# Designing a minibinder against a DUF2190 family protein

A proline sits in a loop between two strands of this DUF2190 family protein, offering a small nonpolar ring beside a stretch of backbone open to hydrogen bonding. A 77-residue minibinder is modelled against this site.

Target: MANTFKLKTKPSLTTSLAAYYTVPSSTTAVVLGISLANITSGSVTADVLVVSDTSDTETNANTYLGKGLPIPAGGTLEIMQGNKLVLQTTDAIQAKASATSSVDLLISVMEIT

Starting binder: DPDEIVRNIPVDVDDPFELLRIATARAMEVAAEVGATDIRIRWGPDPRSGDGRYAVEFTFLSASGRRYRLRFARPPR

Computed backbone of the complex, before any changes:
Amino acid sequence: MANTFKLKTKPSLTTSLAAYYTVPSSTTAVVLGISLANITSGSVTADVLVVSDTSDTETNANTYLGKGLPIPAGGTLEIMQGNKLVLQTTDAIQAKASATSSVDLLISVMEIT
Amino acid sequence: DPDEIVRNIPVDVDDPFELLRIATARAMEVAAEVGATDIRIRWGPDPRSGDGRYAVEFTFLSASGRRYRLRFARPPR
Repeated sequence: MANTFKLKTKPSLTTSLAAYYTVPSSTTAVVLGISLANITSGSVTADVLVVSDTSDTETNANTYLGKGLPIPAGGTLEIMQGNKLVLQTTDAIQAKASATSSVDLLISVMEIT
Repeated sequence: DPDEIVRNIPVDVDDPFELLRIATARAMEVAAEVGATDIRIRWGPDPRSGDGRYAVEFTFLSASGRRYRLRFARPPR
């Protein structure tokens, strides 16, 4: 069993949900943190969705970690503080922002193979 | 940090999303008053609550160089 720590980055989220981390084959991922930084001078919101692939893992529905999360101008919102989110192969983290060119995403994970 | 300004602000709501909204509005009033930069917001379960209720914690640096920590959580029972 090997533990590998990874950082996933996505500058400038779009206004449509898209996956920015998908768990690799034969892998269990522990999501250590998700950071959303508003790089503009205005208020924006962001959505973060956990996609559960029921064909390969648990029978689960896709579920928002947060929807319409407020991020004030120049602020960074850190979610998952104190939580552990465990994902299996093909599960994904999707995200979007209320405006283009506004929110940068970071996802910290530990992958167990 | 002995020079950090720490404020614990009670907000009596159970909904973690409403807590975040209220905390953000109130913290940004303070942030504007002190010319804040480097604003970071931690939102998640409050280890002090014992029951999984959320807290919101803002940290920032004032224009005068003072560090602030504002913590918003439901009052202790």

The proline is target P72. In the starting complex, the binder's first helix lays F17 against target G66 and L69, L20 against P70 and L77, and T24 and M28 against P72. Binder I39, I41 and W43 run alongside the target, their backbone pairing with T76 and E78, while binder R40 forms a salt bridge with E78.

All structures here are computed, as is every verdict on whether binding rises, falls or holds; nothing is measured. Each mutant is built on, and compared with, the best design so far, called the reference. Substitutions are always in the binder.

## 1. D1G + M28E

The D1G + M28E mutant scores above the starting design and becomes the reference. In the helix, E28 keeps methionine's contact with target P72 and adds a hydrogen bond to target S43. Glutamate plausibly suits this spot because its methylenes can lie against the ring while its carboxylate reaches a hydroxyl. Binder T24 also gains contact with target P70, and binder I41 with G75. Position 1 makes no lasting contact, although its contribution cannot be separated out.

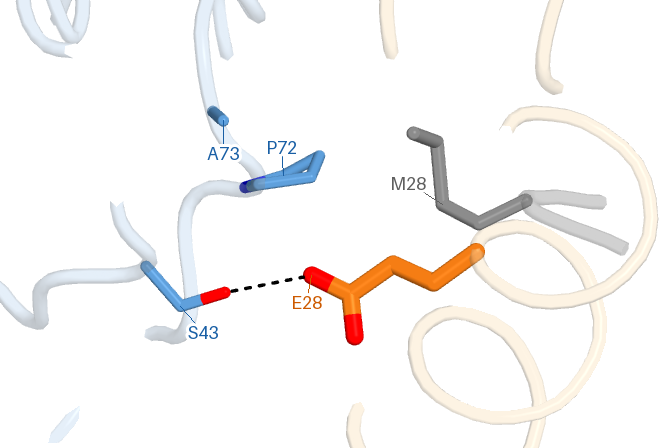
M28E near target S43, P72 and A73, with the old side chain in gray, the new one in orange and target residues in blue. Each close-up shows one of several predicted models, with close polar atoms joined by dashes; only those that persist from model to model count as bonds in the text.

## 2. F17V + E29R

F17V + E29R is predicted to bind far better, and both substitutions are carried forward. Valine gives up phenylalanine's contact with target G66 but keeps L69, which binder L20 now touches too. A smaller side chain may let the helix settle closer to this leucine. Position 29 reverses its charge without engaging the target, and the contacts alone hardly explain so large a gain.

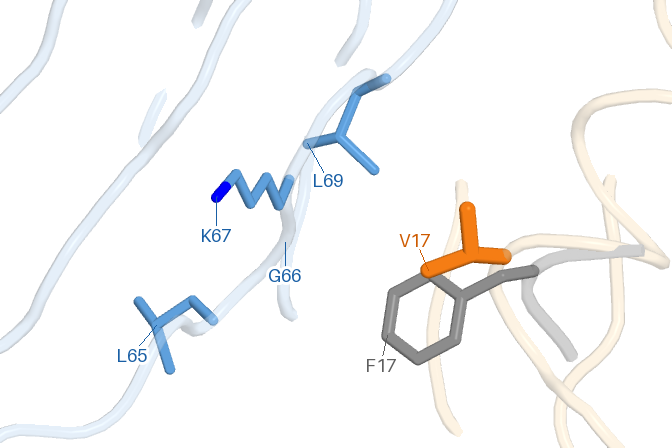
F17V beside target G66, K67 and L69.

## 3. A31L + R42L + V56A

Together, A31L + R42L + V56A are expected to enhance affinity, giving a new reference. L31 reaches target P72, which alanine did not, and so extends the nonpolar cover over the ring. On the binder's second strand, L42 still rests against target Q81 but loses arginine's hydrogen bond to it. The salt bridge from binder R40 to target E78, absent in the preceding model, returns. Position 56 stays out of the interface. The added packing is an attractive explanation, though no substitution is tested alone.

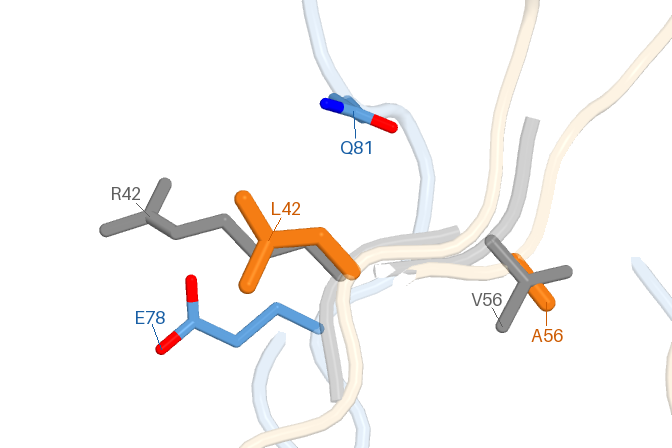
R42L and V56A, shown with target E78 and Q81.

## 4. V17W + R40H

V17W + R40H scores below the reference and is set aside. Tryptophan trades valine's contact with target L69 for Y64, G66 and K67. Histidine, shorter than arginine and usually neutral, loses the salt bridge to target E78 and only grazes T76. Binder W43 also loses the backbone hydrogen bonds it makes to target M80 and Q81 in the reference. Either the displaced packing or the missing charge pair could account for the decline.

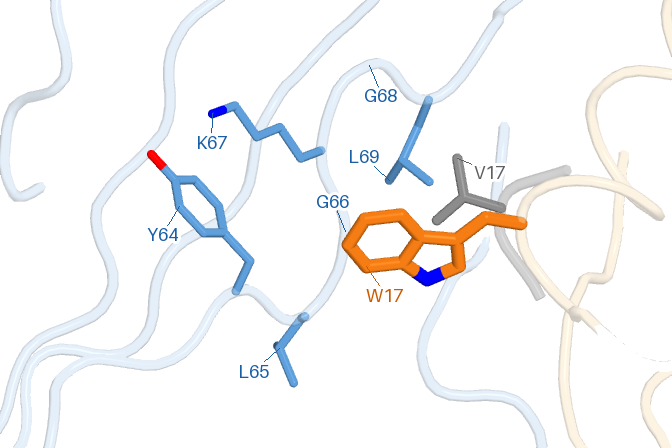
V17W with target Y64, G66, K67 and L69.

## 5. L20K + L42F

With L20K + L42F, predicted binding is far worse, and the model cannot place the binder reliably. In the reference, L20 meets target L69, P70 and L77, a nonpolar patch with nothing to compensate a lysine's charge. That mismatch is the likelier cause, but the bulkier phenylalanine beside target Q81 may contribute.

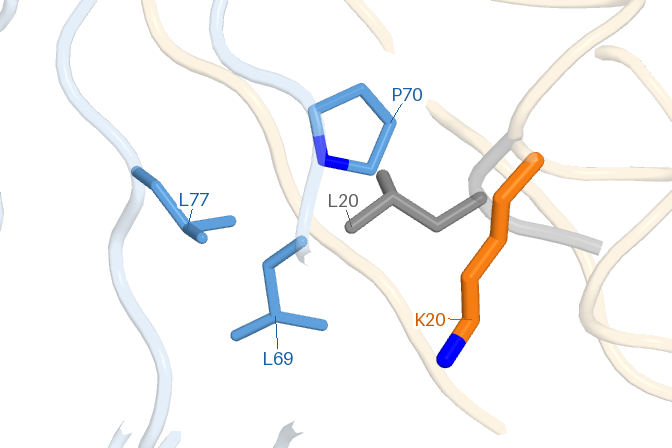
L20K with target L69, P70 and L77.

## 6. T24F + I39L

The pair T24F + I39L is expected to reduce affinity. F24 keeps threonine's contacts with target P70 and P72 and extends to S43, while binder E28 loses both S43 and P72. The aromatic ring seems to crowd out its neighbor one helical turn away. In the binder's loop, L39 keeps the backbone bond to target T76 but shifts from G74 toward P72, and binder I41 loses G75.

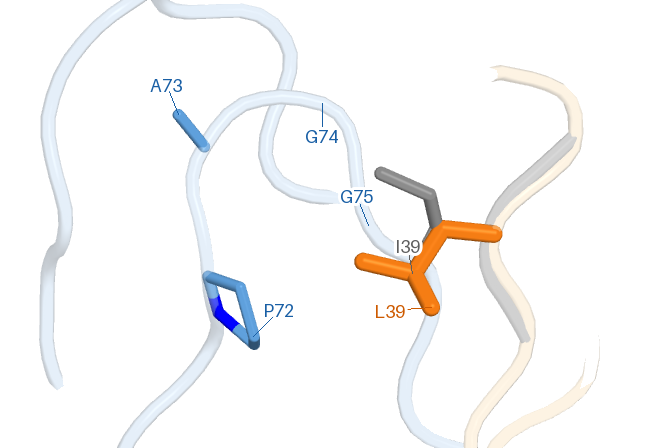
I39L beside target P72, G74 and G75.

## 7. G44L + P45F

G44L + P45F is predicted to bind worse than the reference. Leucine makes a fuller contact with target Q81 than glycine did, but F45 abandons proline's contact with N83 and merely brushes Q81. The backbone bonds from binder W43 to target M80 and Q81 also disappear. Glycine and proline have unusual backbone preferences, so replacing both may reshape this end of the strand.

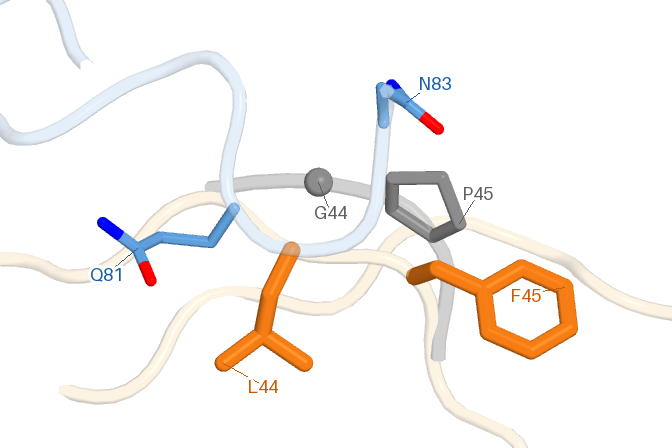
P45F and G44L near target Q81 and N83.

## 8. L31M + G44A + F58L

The triple mutant L31M + G44A + F58L scores below the reference. M31 moves off target P72 onto A73, A44 only skims M80, Q81 and N83, and L58, on the third strand, loses phenylalanine's faint contact with P72. Binder A27 and I39 gain P72, and R40 gains T76. However, binder V17 loses L69, I41 loses G75, and E28 loses its hydrogen bond to S43. The new contacts apparently do not repay the old ones.

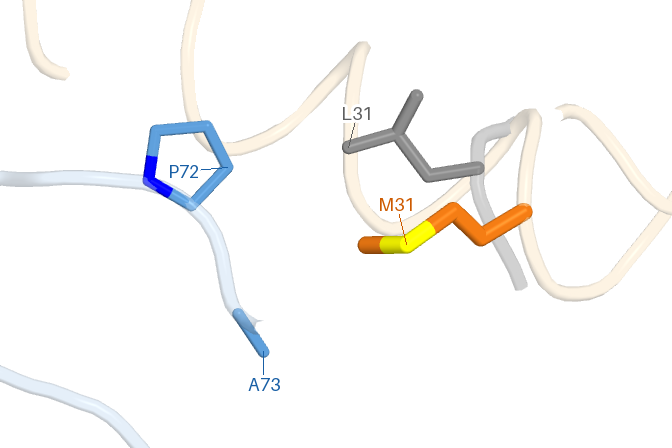
L31M beside target P72 and A73.

## 9. W43S + F58L

W43S + F58L scores far below the reference, with no dependable binding mode. W43 normally covers target L69 and I79 while its backbone bonds to E78, M80 and Q81. Serine retains those backbone groups but cannot supply the broad nonpolar face. Because mutant 8 docks despite F58L, losing the tryptophan is probably the main problem.

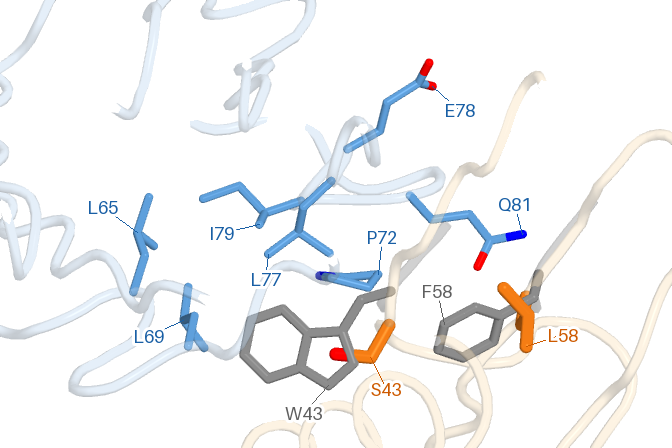
W43S and F58L laid onto the earlier design's pose, with target L69, P72 and I79.

## 10. E28D + I41E + P45T

E28D + I41E + P45T is expected to reduce affinity sharply, and the arrangement of the complex becomes uncertain. I41 lies against target P72, G75 and L77, between its backbone partners T76 and E78. A carboxylate here would be costly to strip of water. The mutant also shortens the side chain that reaches target S43 and removes the proline that meets N83, so the blame may be shared.

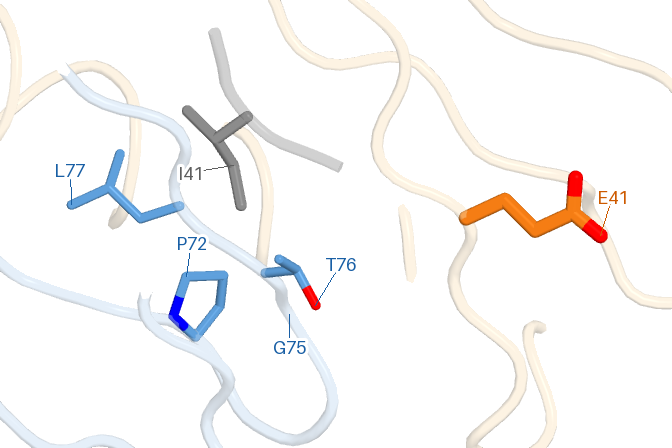
I41E laid onto the earlier design's pose, with target P72, G75 and L77.

## 11. E28D + I39V + I41V

E28D + I39V + I41V, which trims a carbon from each side chain, is predicted to bind worse. D28 no longer bonds to target S43 and scarcely reaches P72. Both valines preserve their backbone hydrogen bonds, but V39 exchanges target G74 for P72 and V41 loses G75. Binder T24 also slips off P72. The strand pairing survives, which suggests that side-chain reach matters even when the chemistry is conserved.

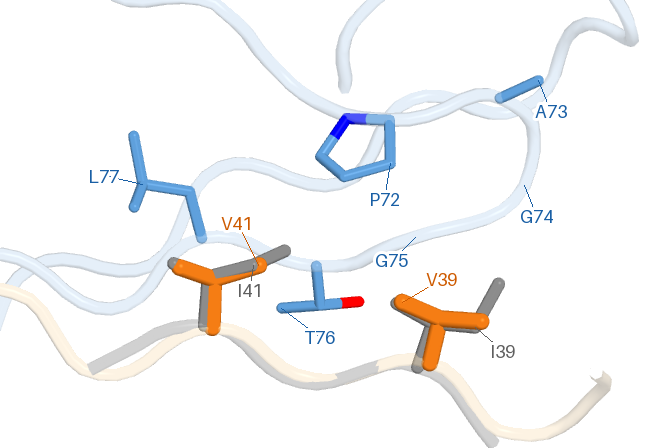
I41V and I39V with target P72, G74, G75 and L77.

## 12. R21L + E28Y + I39F

The R21L + E28Y + I39F mutant scores far below the reference and yields no trustworthy complex. It replaces the arginine resting on target P70, the glutamate bonded to S43 and the isoleucine lying over G74 and G75. Glycines present bare backbone with little recess for a ring, so F39 may fit poorly, though the other substitutions could matter as much.

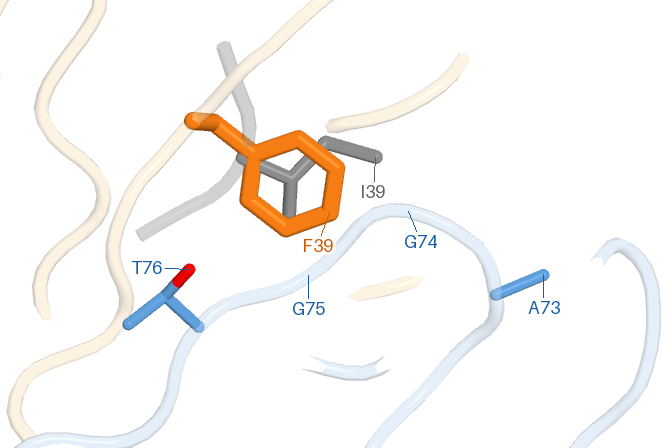
I39F beside target G74, G75 and T76.

## 13. I39V + I41K

For I39V + I41K, the prediction is much worse binding, without a settled position on the target. Mutant 11 docks with V39, which points to lysine as the chief cause. Together with mutant 10, this suggests that the space by target P72 and L77 accepts neither sign of charge.

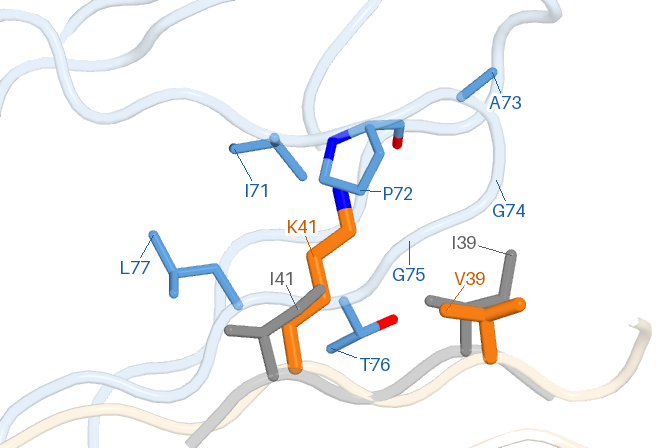
I41K and I39V laid onto the earlier design's pose, with target P72, G75 and L77.

## 14. R40K + I41P

R40K + I41P is expected to reduce affinity greatly, and its placement is unreliable. Lysine keeps the positive charge that pairs with target E78. Proline, however, lacks an amide hydrogen and restricts the backbone just where I41 bonds to target T76 and E78. Disrupted strand pairing is the natural inference.

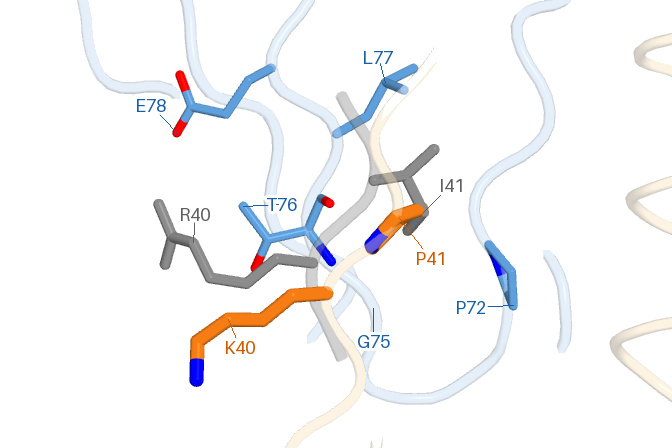
I41P and R40K with target T76, L77 and E78.

## 15. E28F + I41M

E28F + I41M scores far below the reference, again without a credible docking. Phenylalanine cannot make glutamate's hydrogen bond to target S43. Methionine is nonpolar, but it is longer and more flexible than isoleucine and may fit less snugly between target P72 and L77. The two effects cannot be separated.

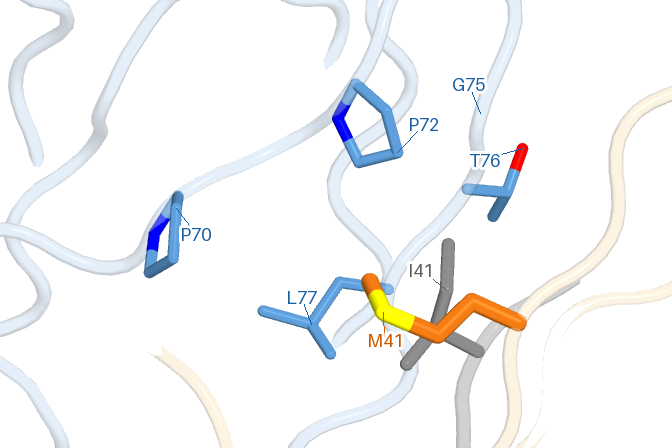
I41M with target P72, G75 and L77.

## 16. L20E + R21H + W43E

L20E + R21H + W43E is predicted to bind far worse, leaving the binding mode unresolved. L20 and W43 both cover target L69 and between them reach L77 and I79. Placing carboxylates over these hydrocarbons probably undoes the packing from both helix and strand. Histidine also alters the residue that meets target P70.

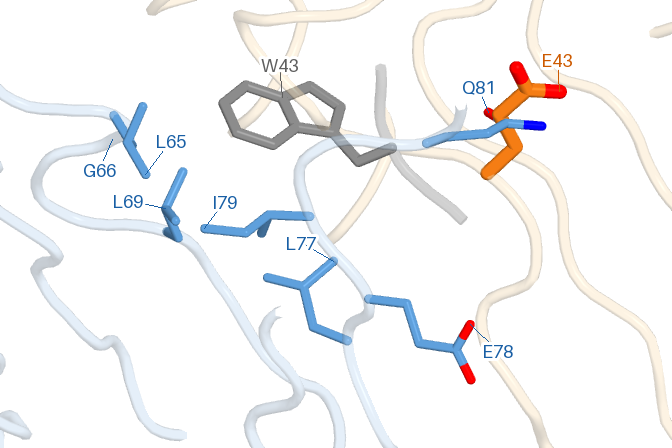
W43E laid onto the earlier design's pose, with target L69, L77 and I79.

## 17. I41L + F58K

I41L + F58K scores far below the reference, and no clear complex emerges. Leucine matches isoleucine in size but branches farther from the backbone, which could alter its fit against target P72 and L77. F58 has only a marginal contact with P72, yet a lysine there might disturb the binder's own core. The result therefore does not rule out leucine on its own.

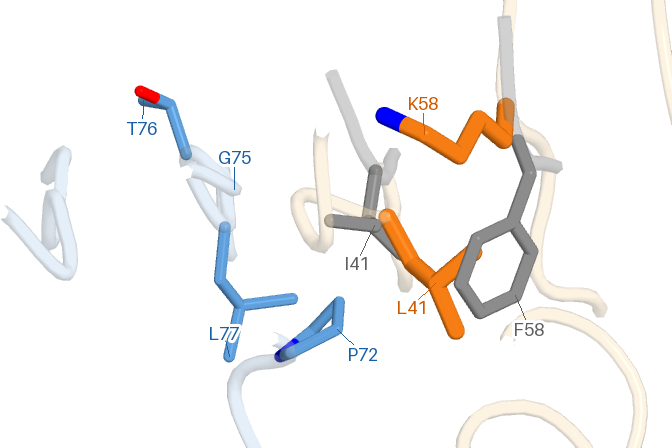
I41L and F58K laid onto the earlier design's pose, with target P72 and L77.

## 18. L31M + I39Y

A large drop in affinity is expected for L31M + I39Y, whose orientation on the target is uncertain. Methionine replaces a leucine touching target P72, but mutant 8 docks with that substitution. Tyrosine is thus the stronger suspect and, like phenylalanine in mutant 12, may be too bulky over target G74 and G75.

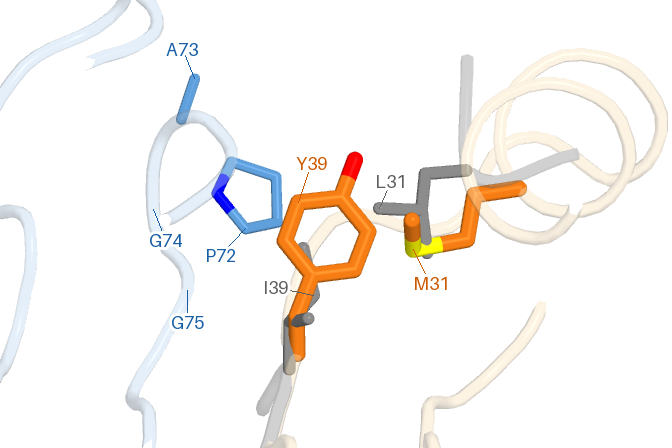
I39Y and L31M with target P72, G74 and G75.

## 19. T37S + L61I + S64A

T37S + L61I + S64A scores level with the reference, which is retained. None of these loop or strand positions holds a contact with the target before or after. Binder W43 nevertheless loses its backbone bonds to target M80 and Q81. Those bonds thus appear dispensable, and their loss alone is unlikely to explain mutants 4 and 7.

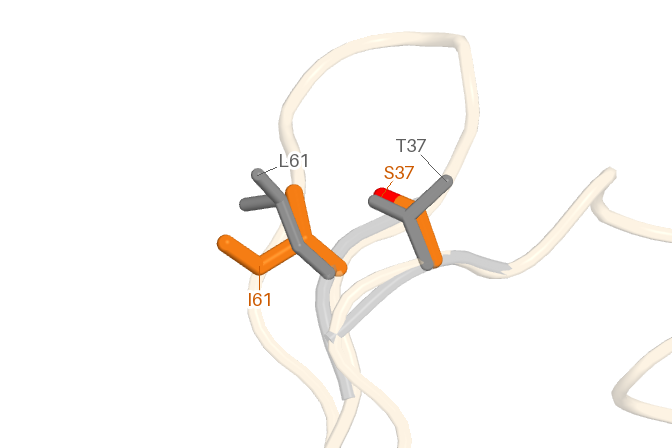
T37S and L61I, with no target residue close enough to be drawn.

## The resulting design

The best design is mutant 3, which carries D1G + F17V + M28E + E29R + A31L + R42L + V56A. It is predicted to bind far better than the starting binder, and its interface is modelled with confidence.

Final binder: GPDEIVRNIPVDVDDPVELLRIATARAERVLAEVGATDIRILWGPDPRSGDGRYAAEFTFLSASGRRYRLRFARPPR

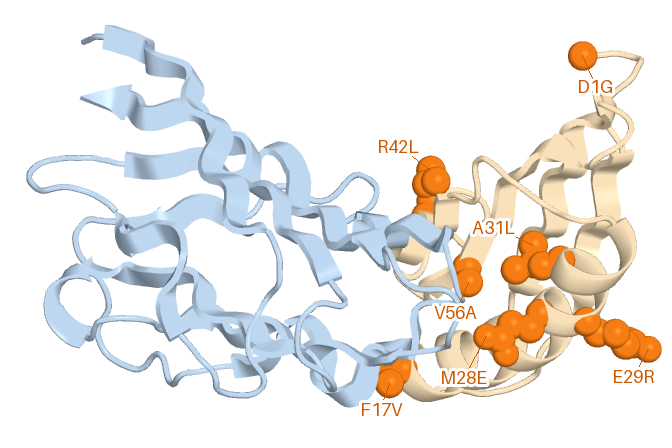
The whole final complex, with the target in pale blue, the binder in pale orange and side chains that differ from the start as orange spheres.

## What the target asks of a binder

The predictions favor a strand paired with target T76 and E78, backed by close nonpolar packing. The preferred binder residues are isoleucine at 39 over the target's glycines, isoleucine at 41 against P72 and L77, and tryptophan at 43 over L69 and I79. Arginine at 40 pairs with E78, leucine at 42 meets Q81, and G44 and P45 are best left in place.

On the binder's helix, the favored set is a compact valine at 17 and leucine at 20 against target L69, arginine at 21 on P70, and a small threonine at 24 and leucine at 31 against P72. Glutamate at 28 has the length to touch P72 and bond to S43.

The models argue against charge at binder positions 20, 41 and 43, proline at 41, a small side chain at 43, aromatic rings at 17, 24, 28 and 39, and shortening 28, 39 and 41 together. Since every mutant combines substitutions, each of these single-position preferences remains an inference.